Biochemist: What is the target, and what are the two starting sequences?
Target, a bacterial carbonic anhydrase: MNEIEQLLENNRKWSERTTKVTPDFFASLAKQQSPKFLWIGCSDSRVPANQIVDLPPGEVFVHRNVANLVVHTDFNCLSVLQFAVDVLKVEHVIVCGHYGCGGINAALQSEPLNLGLVDNWLGHIRDIASKHEKELSKLSGAAKSARLCEINVLEQTENVKRNAIVRNAITRGQKLKIHSWVYSLKNGLVTDLSVD
Starting binder, a nanobody: QVQLQESGGGLVQAGGSLRLSCAASGTSIRFKAMGWYRQAPGKQREWVAGIAASGDTFYADFVKGRFTISRDNAKNTVFLQMNSLKPEDTAVYYCNRSVYFGRPSNGPWGKGTQVTVSS

Predicted complex (target, then binder):
């Protein structure tokens, strides 16, 4: 059995096990009304939203990109945001970064990756790093990476808050809160960066 | 209201040690990133160390292994163990949540605790 066929077999076993434990699981899932949460996270394979927050399918609407960016001209991310806020009526938007992010680390190197589109994408992170250079220049290694990771999440959270989609929802009285989180790969724990 | 109370500072000779404490009230630190900052006379406040809710710790370059940040969530308290102190460590030390400078609202600051290191 090749690697792809093994995934299909794993899926069959998972479906059978799930049905045995919870006979109406898939029927109930087909009736799911709306998630309360939008997750904007990193594409890193070690950072799966539902598993991190221990929620079953249907509970979290998910967008992922390299370094969990919310770019004002990114139709992909912003279409997800609009659908979550205006159609699904999520009550929470979570921007979740993680320590040891490859995109953050790559952006801190002086040399480009020479990959084209990825380098342009990382330019958004480099702009943030430049904005905070006075603080970041006093740091090196893991501390610098962790600090830029945190600053990036806070900046992307501000981009969510300033977006017309979110501002209009709040103005019309919709229940909506924006959260800034960082996930640790060391033990799977999340840190809340809010000052409230 | 959120309040932060720093303590444990004092006068110490170079090479000495101090242990700073920061008691938080009006909020739980259990899920928060916390940090220590310092400000010397005539200088800008600077980040010293940070600790995530996960327990991950990070330090500014000038610390060079001399300080250790820790937390006790049950006591809602953050600590900074400072060893091998130098005169250039003389400053008022503050704790706060994870903040970055230039943001208009980084929440309240405490009064800080004075650390004075004599040569």
């Amino acid at each position: 059995m090749n690697e792809i066929e093994q995934l299909l077999e794993n899926n069959r076993k998972w479906s059978e096990r799930t049905t045995k434990v919870t006979p109406d699981f898939f029927a109930s899932l087909a009736k799911q009304q709306s998630p309360k949460f939008l997750w904007i996270g990193c594409s890193d394979s070690r950072v799966p939203a539902n598993q991190i927050v221990d929620l079953p399918p249907g509970e979290v609407f998910v967008h992922r990109n390299v370094a969990n960016l919310v770019v004002h001209t990114d139709f992909n991310c912003l279409s997800v945001l609009q659908f979550a806020v205006d159609v699904l009526k999520v009550e929470h938007v979570i921007v979740c970064g993680h320590y040891g992010c490859g995109g953050i680390n790559a952006a801190l190197q002086s040399e480009p990756l020479n990959l084209g589109l990825v380098d342009n994408w990382l330019g958004h992170i480099r702009d943030i790093a430049s904005k905070h250079e006075k603080e970041l220049s006093k740091l090196s290694g893991a501390a610098k990476s962790a600090r830029l990771c945190e600053i990036n999440v806070l900046e992307q959270t501000e981009n969510v808050k300033r977006n017309a989609i979110v501002r209009n929802a709040i103005t019309r009285g919709q229940k909506l809160k924006i959260h800034s989180w960082v996930y640790s790969l060391k033990n799977g724990l999340v840190t809340d960066l809010s000052v409230d | 209201q959120v309040q932060l109370q720093e303590s444990g500072g004092g006068l110490v000779q170079a090479g000495g040690s101090l242990r700073l404490s920061c008691a938080a009230s009006g909020t739980s630190i259990r899920f928060k990133a916390m940090g220590w900052y310092r400000q010397a006379p005539g200088k800008q406040r600077e980040w010293v160390a940070g600790i995530a809710a996960s327990g991950d710790t990070f330090y500014a370059d000038f610390v060079k292994g001399r300080f250790t940040i820790s937390r006790d969530n049950a006591k809602n308290t953050v600590f900074l163990q400072m060893n091998s102190l130098k005169p250039e460590d003389t400053a008022v030390y503050y704790c706060n949540r994870s903040v970055y400078f230039g943001r208009p609202s980084n929440g309240p600051w405490g009064k800080g605790t004075q650390v004075t290191v004599s040569s």

Structural biologist: Carbonic anhydrase interconverts carbon dioxide and bicarbonate, and this sequence may be one domain of it. Everything we discuss, structures and outcomes alike, is computed; nothing has been measured. Residues are numbered sequentially along each chain, not by an antibody scheme.

Biochemist: What does the site look like?

Structural biologist: It is mixed. Target helices offer Ala143, Ala146, Arg147 and Glu150, strands offer Ser184 and Leu189 to Asp192, and loops add Tyr99, Lys186, Asn187 and Val195. In the starting model, the binder's CDR2 runs along the strands, CDR1 meets Asp192, and CDR3 reaches the helices. That design is our first template.

Biochemist: The first mutant is F31S+G102Y, with one replacement in CDR1 and one in CDR3. In the template, binder Phe31 shares a backbone-to-backbone hydrogen bond with target Asp192, and Gly102 has no steady contact.

Structural biologist: Predicted affinity is much lower, and the model no longer settles on a reliable binding position. With two replacements together, neither can be blamed yet. The template stays.

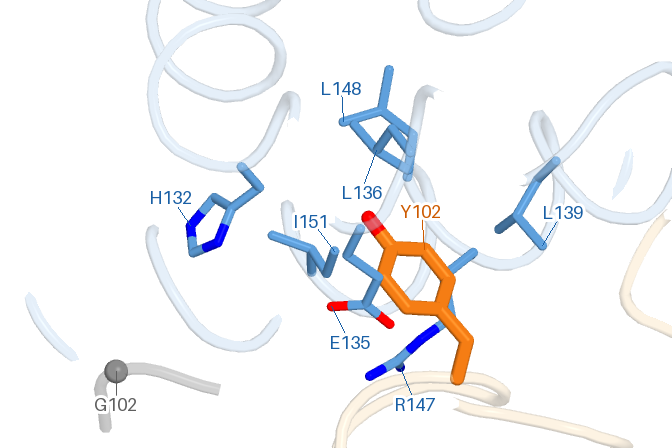
Close-up of G102Y, with the mutant laid onto the earlier design's pose: old side chain gray, new one orange, and target residues, including Glu135, Leu139 and Arg147, blue. Here and below, any dashes link polar atoms that lie close in one sampled model; the text follows the consensus of the predictions, so the two can differ.

Biochemist: What about F31S alone?

Structural biologist: Much lower predicted affinity, again without a dependable placement, so this replacement is enough to undo the modelled complex. Serine loses a large aromatic ring, which may matter, but the only listed contact runs through the backbone and doesn't explain the drop. The template is unchanged.

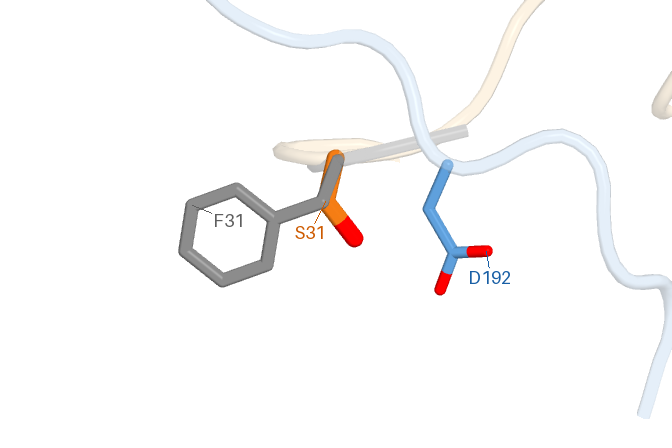
Close-up of F31S beside target Asp192.

Biochemist: Next is S54N in CDR2. Ser54 bonds to target Asn187 through its backbone and packs against Leu189.

Structural biologist: Predicted affinity is much lower, and the binding position is lost here too. Asparagine is larger than serine, so a likely reason is that this spot suits a small side chain. Ser54 stays in the template.

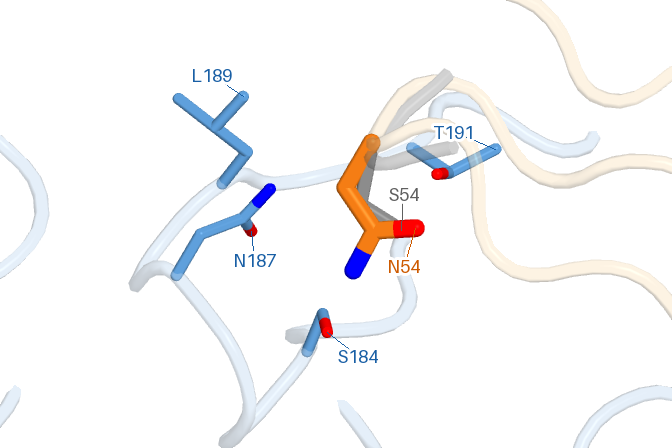
Close-up of S54N, with the mutant laid onto the earlier design's pose, near target Ser184, Asn187, Leu189 and Thr191.

Biochemist: Now F31Y+Y100G. Tyr100, in CDR3, packs on target Arg147, Ile151 and Leu154.

Structural biologist: Predicted affinity is higher. Tyr31 keeps the backbone bond to Asp192. Gly100 gives up the tyrosine's packing, but its neighbors take over: Val99 now packs on Leu154, and Phe101 on Ala143 and Arg147. Perhaps the smaller residue makes room for them, though the gain can't be divided between the two replacements. Both enter the template.

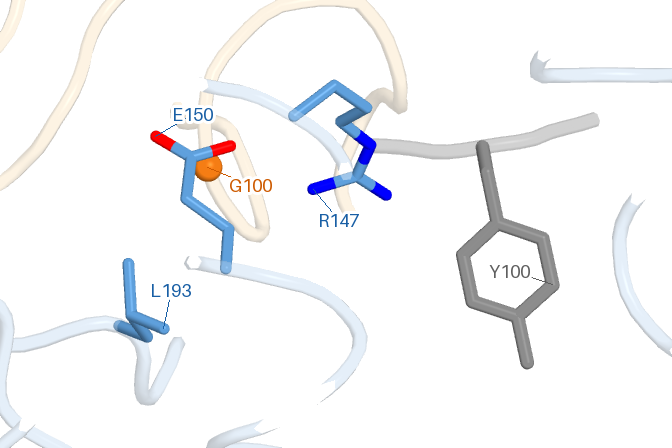
Close-up of Y100G, with the old binder laid onto the new pose, near target Arg147, Glu150 and Leu193.

Biochemist: The next mutant is D56Q+S98V. Asp56, in CDR2, packs on Tyr99, hydrogen-bonds to Ser184 and forms a salt bridge with Lys186. Ser98, in CDR3, has only glancing contact with the target.

Structural biologist: This one has much lower predicted affinity. Gln56 still reaches Ser184 and Lys186, but a neutral side chain can't form the salt bridge. Val98 makes only slight contacts, while Val99 loses its backbone bond to Arg147. The two replacements can't be separated, and the template stands.

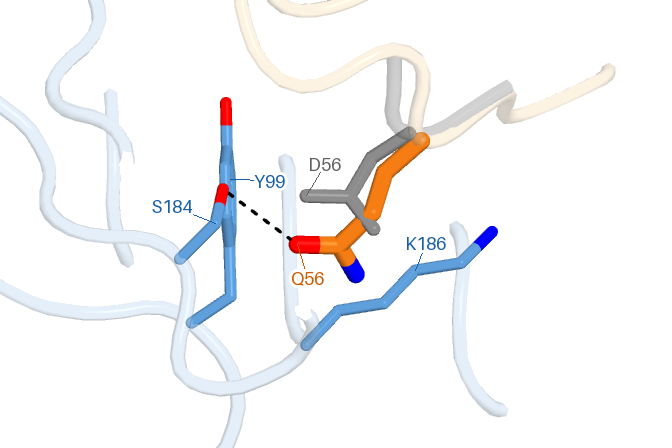
Close-up of D56Q near target Tyr99, Ser184 and Lys186.

Biochemist: How does A53T do? Ala53 is in CDR2, with a backbone hydrogen bond to Thr191 and its small side chain against the same residue.

Structural biologist: Predicted affinity is much lower, even though Thr53 keeps that bond and adds side-chain hydrogen bonds to Thr191 and the backbone of Val190. Elsewhere, Ser54 loses Leu189 and Phe101 loses Ala143. The bulkier side chain may disturb its surroundings, but the contacts don't settle it. Ala53 stays.

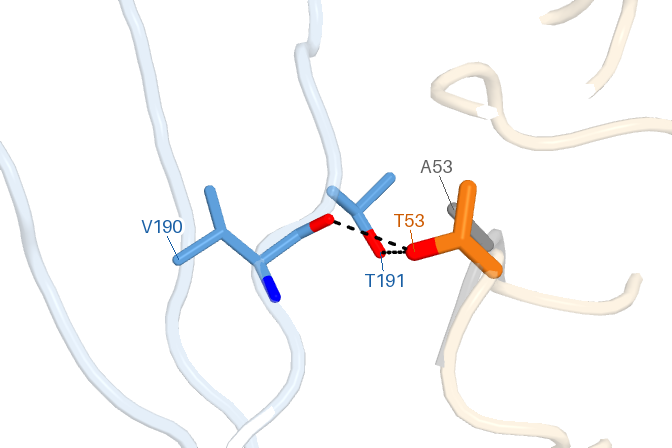
Close-up of A53T near target Val190 and Thr191.

Biochemist: G100N puts a polar side chain where the template now has glycine.

Structural biologist: Much lower predicted affinity. Asn100 only grazes Arg147, Glu150, Ile151 and Leu154. Meanwhile Val99 loses its backbone bond to Arg147, and Phe101 its packing on Ala143. The added size probably costs the neighbors more than it gives back. The template keeps Gly100.

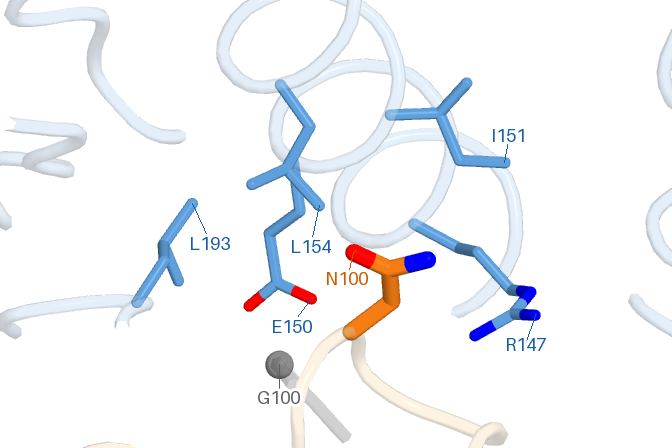
Close-up of G100N near target Arg147, Glu150, Ile151, Leu154 and Leu193.

Biochemist: Back to position 54, with S54T this time.

Structural biologist: Predicted affinity is lower, though less sharply than with asparagine. Thr54 packs on Ser184, Leu189 and Val190, and its backbone bonds to both Asn187 and Thr191. That is more contact than serine makes, so the contact list doesn't explain the loss; the extra bulk is a possible reason. Serine remains.

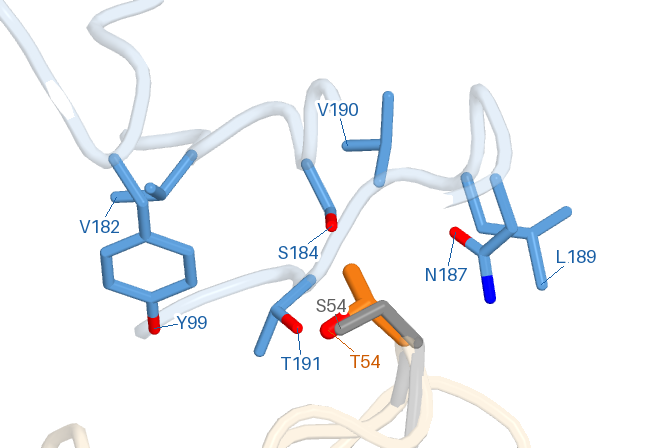
Close-up of S54T near target Ser184, Asn187, Leu189, Val190 and Thr191.

Biochemist: And A53G, which removes the side chain at position 53?

Structural biologist: Here predicted affinity is higher. Gly53 keeps the backbone bond to Thr191 and loses only the alanine's packing. Next to it, Ala52 now packs on Thr191 and Ser54 gains a backbone bond to it, while Asp56 no longer packs on Lys186. A smaller residue may let this stretch sit better against the strand. Gly53 joins the template.

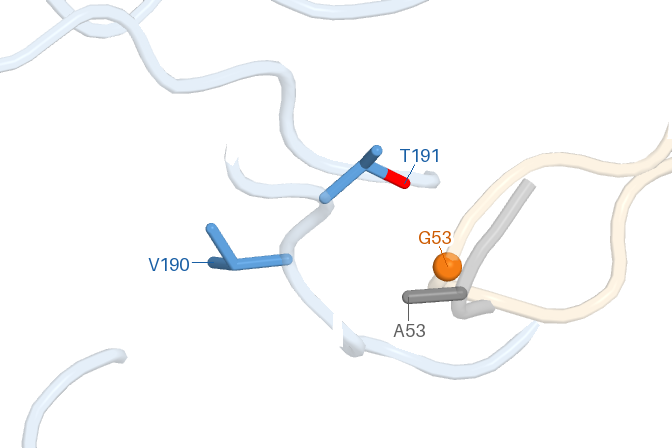
Close-up of A53G near target Val190 and Thr191.

Biochemist: The next mutant is D56S. In the current template, Asp56 packs on Tyr99 and hydrogen-bonds to Ser184.

Structural biologist: It comes out with lower predicted affinity. Ser56 keeps the bond to Ser184 but loses Tyr99. Serine is shorter and uncharged, and a negative charge probably suits a spot so close to Lys186. Asp56 stays.

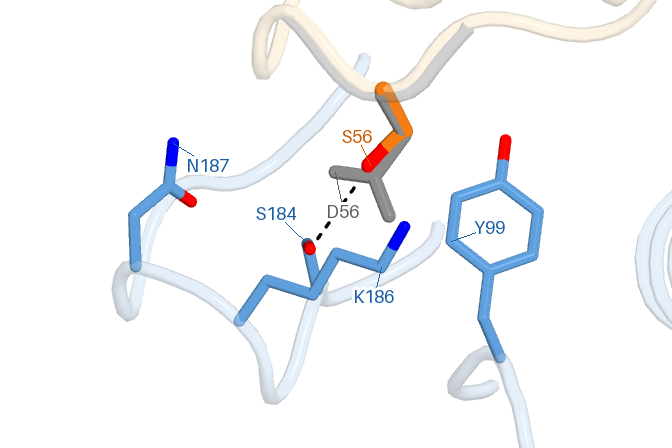
Close-up of D56S near target Tyr99, Ser184, Lys186 and Asn187.

Biochemist: V99M is in CDR3. Val99 has a backbone hydrogen bond to Arg147 and packs on Leu154 and Val195.

Structural biologist: Predicted affinity is much lower. Met99 keeps only Val195. Arg97 does gain a salt bridge with Asp196, but that evidently doesn't compensate. The longer side chain may fit less well while the backbone bonds. The template keeps valine.

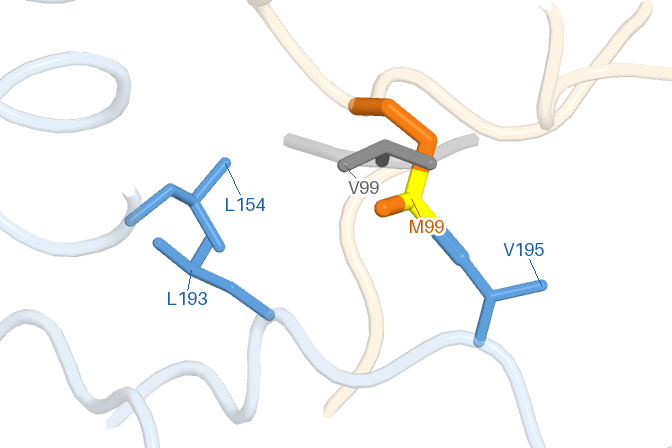
Close-up of V99M near target Leu154, Leu193 and Val195.

Biochemist: K32N+R97M changes two positively charged residues. Lys32, in CDR1, forms a salt bridge with Asp192 and hydrogen bonds with Ser194; Arg97, in CDR3, hydrogen-bonds to the backbone of Val195 and packs on that residue.

Structural biologist: The result is much lower predicted affinity. Asn32 and Met97 both merely pack on Val195, so the salt bridge and those hydrogen bonds are gone. Losing positive charge beside Asp192 and Asp196 is a plausible cause, but the pair can't be split. Neither replacement is kept.

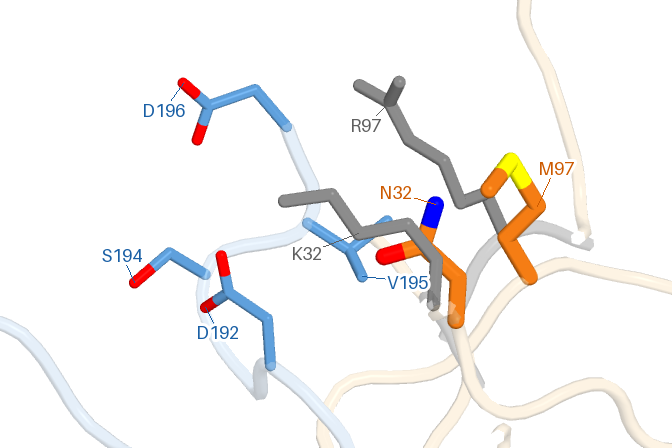
Close-up of K32N+R97M near target Asp192, Ser194, Val195 and Asp196.

Biochemist: F58V trims a CDR2 aromatic that packs on Tyr99, Ala143 and Ala146.

Structural biologist: That gives much lower predicted affinity. Val58 reaches only Ala143. Phe101 shifts as well, gaining Tyr99 but losing Ala143 and Arg147. Valine is probably too small to cover this greasy patch. Phe58 remains.

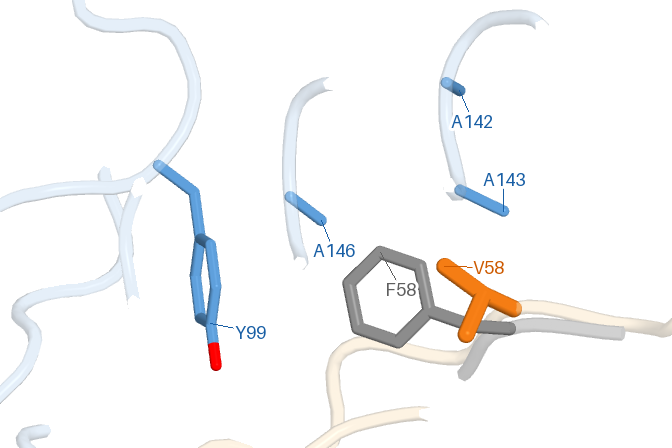
Close-up of F58V near target Tyr99, Ala142, Ala143 and Ala146.

Biochemist: At position 54 there is also S54Q. Ser54 now has backbone bonds to both Asn187 and Thr191.

Structural biologist: Predicted affinity is much lower. Gln54 keeps Asn187 and Leu189, and its side chain bonds to the backbone of Val190, but the backbone bond to Thr191 disappears and Ala52 loses Tyr99. Again, a larger side chain seems a poor fit here. The template doesn't change.

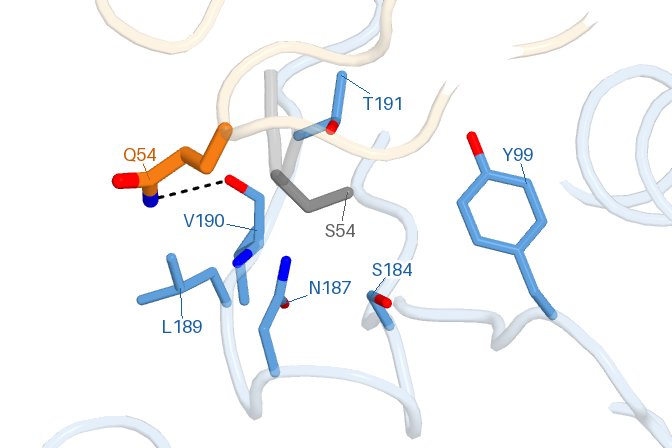
Close-up of S54Q near target Asn187, Leu189, Val190 and Thr191.

Biochemist: Then comes Y31L+R103Y. Arg103, in CDR3, hydrogen-bonds to His132 and forms a salt bridge with Glu135, but also sits near the like-charged Arg147.

Structural biologist: Much lower predicted affinity once more. Leu31 keeps the backbone bond to Asp192, and Tyr103 packs on Glu135 and Arg147 without the salt bridge. The loss could come from the missing aromatic ring at 31, the missing charge at 103, or both. Tyr31 and Arg103 stay.

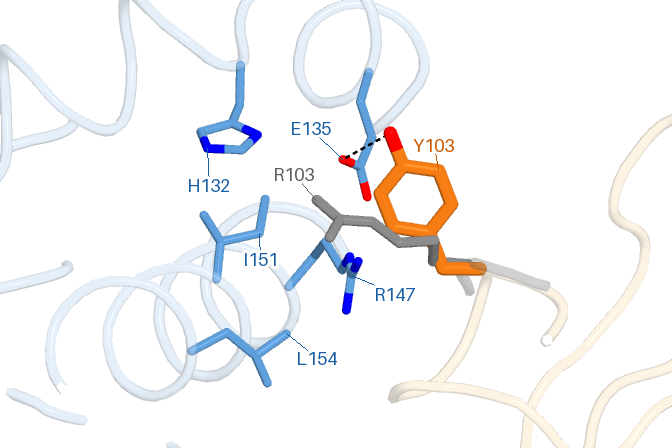
Close-up of R103Y near target His132, Glu135 and Arg147.

Biochemist: G100E+F101R puts two charged residues side by side. Phe101 packs on Ala143, Ala146, Arg147 and Glu150, and its backbone bonds to Glu150.

Structural biologist: Predicted affinity is much lower. Arg101 finds a salt bridge with Glu158 but drops all of the phenylalanine's contacts, and Glu100 packs only on Val195. Trading an aromatic for a charge next to two alanines is a likely cost, though Glu100 may share the blame. The template holds.

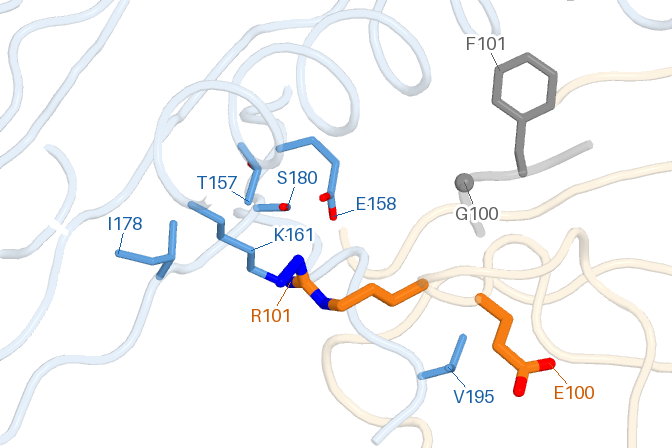
Close-up of G100E+F101R, with the old binder laid onto the new pose, near target Glu158 and Val195.

Biochemist: G102Y appeared earlier alongside F31S. How does it do alone on the current template?

Structural biologist: Predicted affinity is higher. Where glycine had no steady contact, Tyr102 packs on Glu135, Leu139 and Arg147. Arg103 loses its salt bridge with Glu135, yet the broad aromatic surface probably more than makes up for it. Tyr102 enters the template.

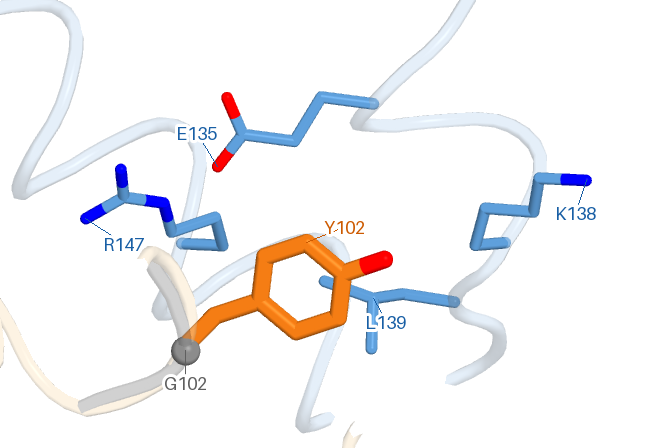
Close-up of G102Y near target Glu135, Lys138, Leu139 and Arg147.

Biochemist: And G53P+Y102F?

Structural biologist: It has much lower predicted affinity. Pro53 packs on Thr191 but loses the backbone bond, and Ala52 lets go of Tyr99 and Thr191. Phe102 still packs on Leu139 and Arg147, swapping Glu135 for Ala143. Rigid proline may disturb CDR2, but the missing tyrosine hydroxyl could also contribute. Neither is carried forward.

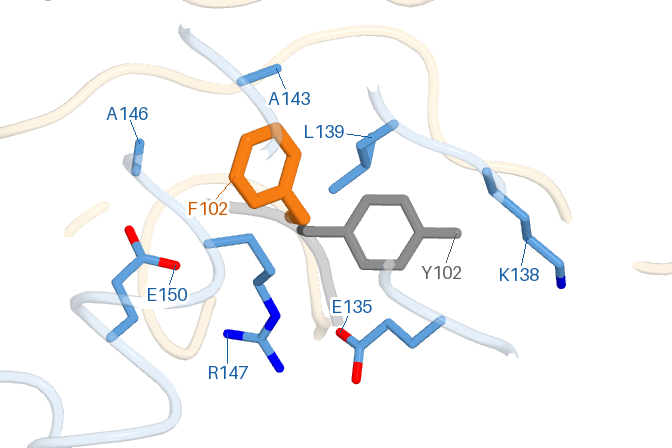
Close-up of Y102F near target Glu135, Leu139, Ala143 and Arg147.

Biochemist: Which design stands at the end?

Structural biologist: The template carrying F31Y, A53G, Y100G and G102Y, whose predicted affinity is much higher than the starting design's.
Final binder: QVQLQESGGGLVQAGGSLRLSCAASGTSIRYKAMGWYRQAPGKQREWVAGIAGSGDTFYADFVKGRFTISRDNAKNTVFLQMNSLKPEDTAVYYCNRSVGFYRPSNGPWGKGTQVTVSS

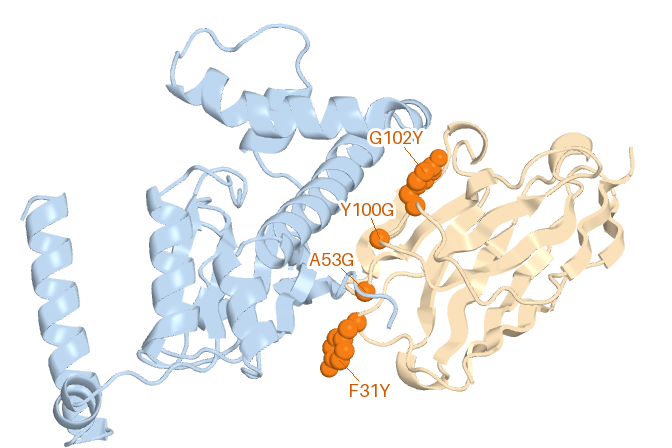
The whole final complex, with the target pale blue, the binder pale orange, and the side chains that differ from the start shown as orange spheres.

Biochemist: So what does this target want from a binder?

Structural biologist: The predictions favor small residues where CDR2 meets the strands. Gly53 works through its backbone bond to Thr191, and threonine there is disfavored. Position 54 wants serine; threonine, asparagine and glutamine all lower predicted affinity.

Biochemist: And the larger side chains?

Structural biologist: Phe58 should stay aromatic to cover Tyr99, Ala143 and Ala146. Tyr102 adds useful packing on Glu135, Leu139 and Arg147. Phe101 appears to want the same greasy, aromatic character, though arginine was tried there only alongside G100E. At 31, an aromatic looks best: serine fails alone, while leucine was tested only with R103Y.

Biochemist: What about charge?

Structural biologist: Keep Asp56 near Lys186 and Ser184, since serine is worse there. Keeping Lys32 and Arg97 near the acidic Asp192 and Asp196 is sensible, but they were only changed together. Arg103 is less certain.

Biochemist: And the rest of CDR3?

Structural biologist: Keep Val99, whose backbone holds Arg147; methionine loses that bond. Leave Gly100 small, because asparagine is costly. Above all, avoid judging a replacement by its new contacts alone: A53T and S54T both gain some, and both have lower predicted affinity.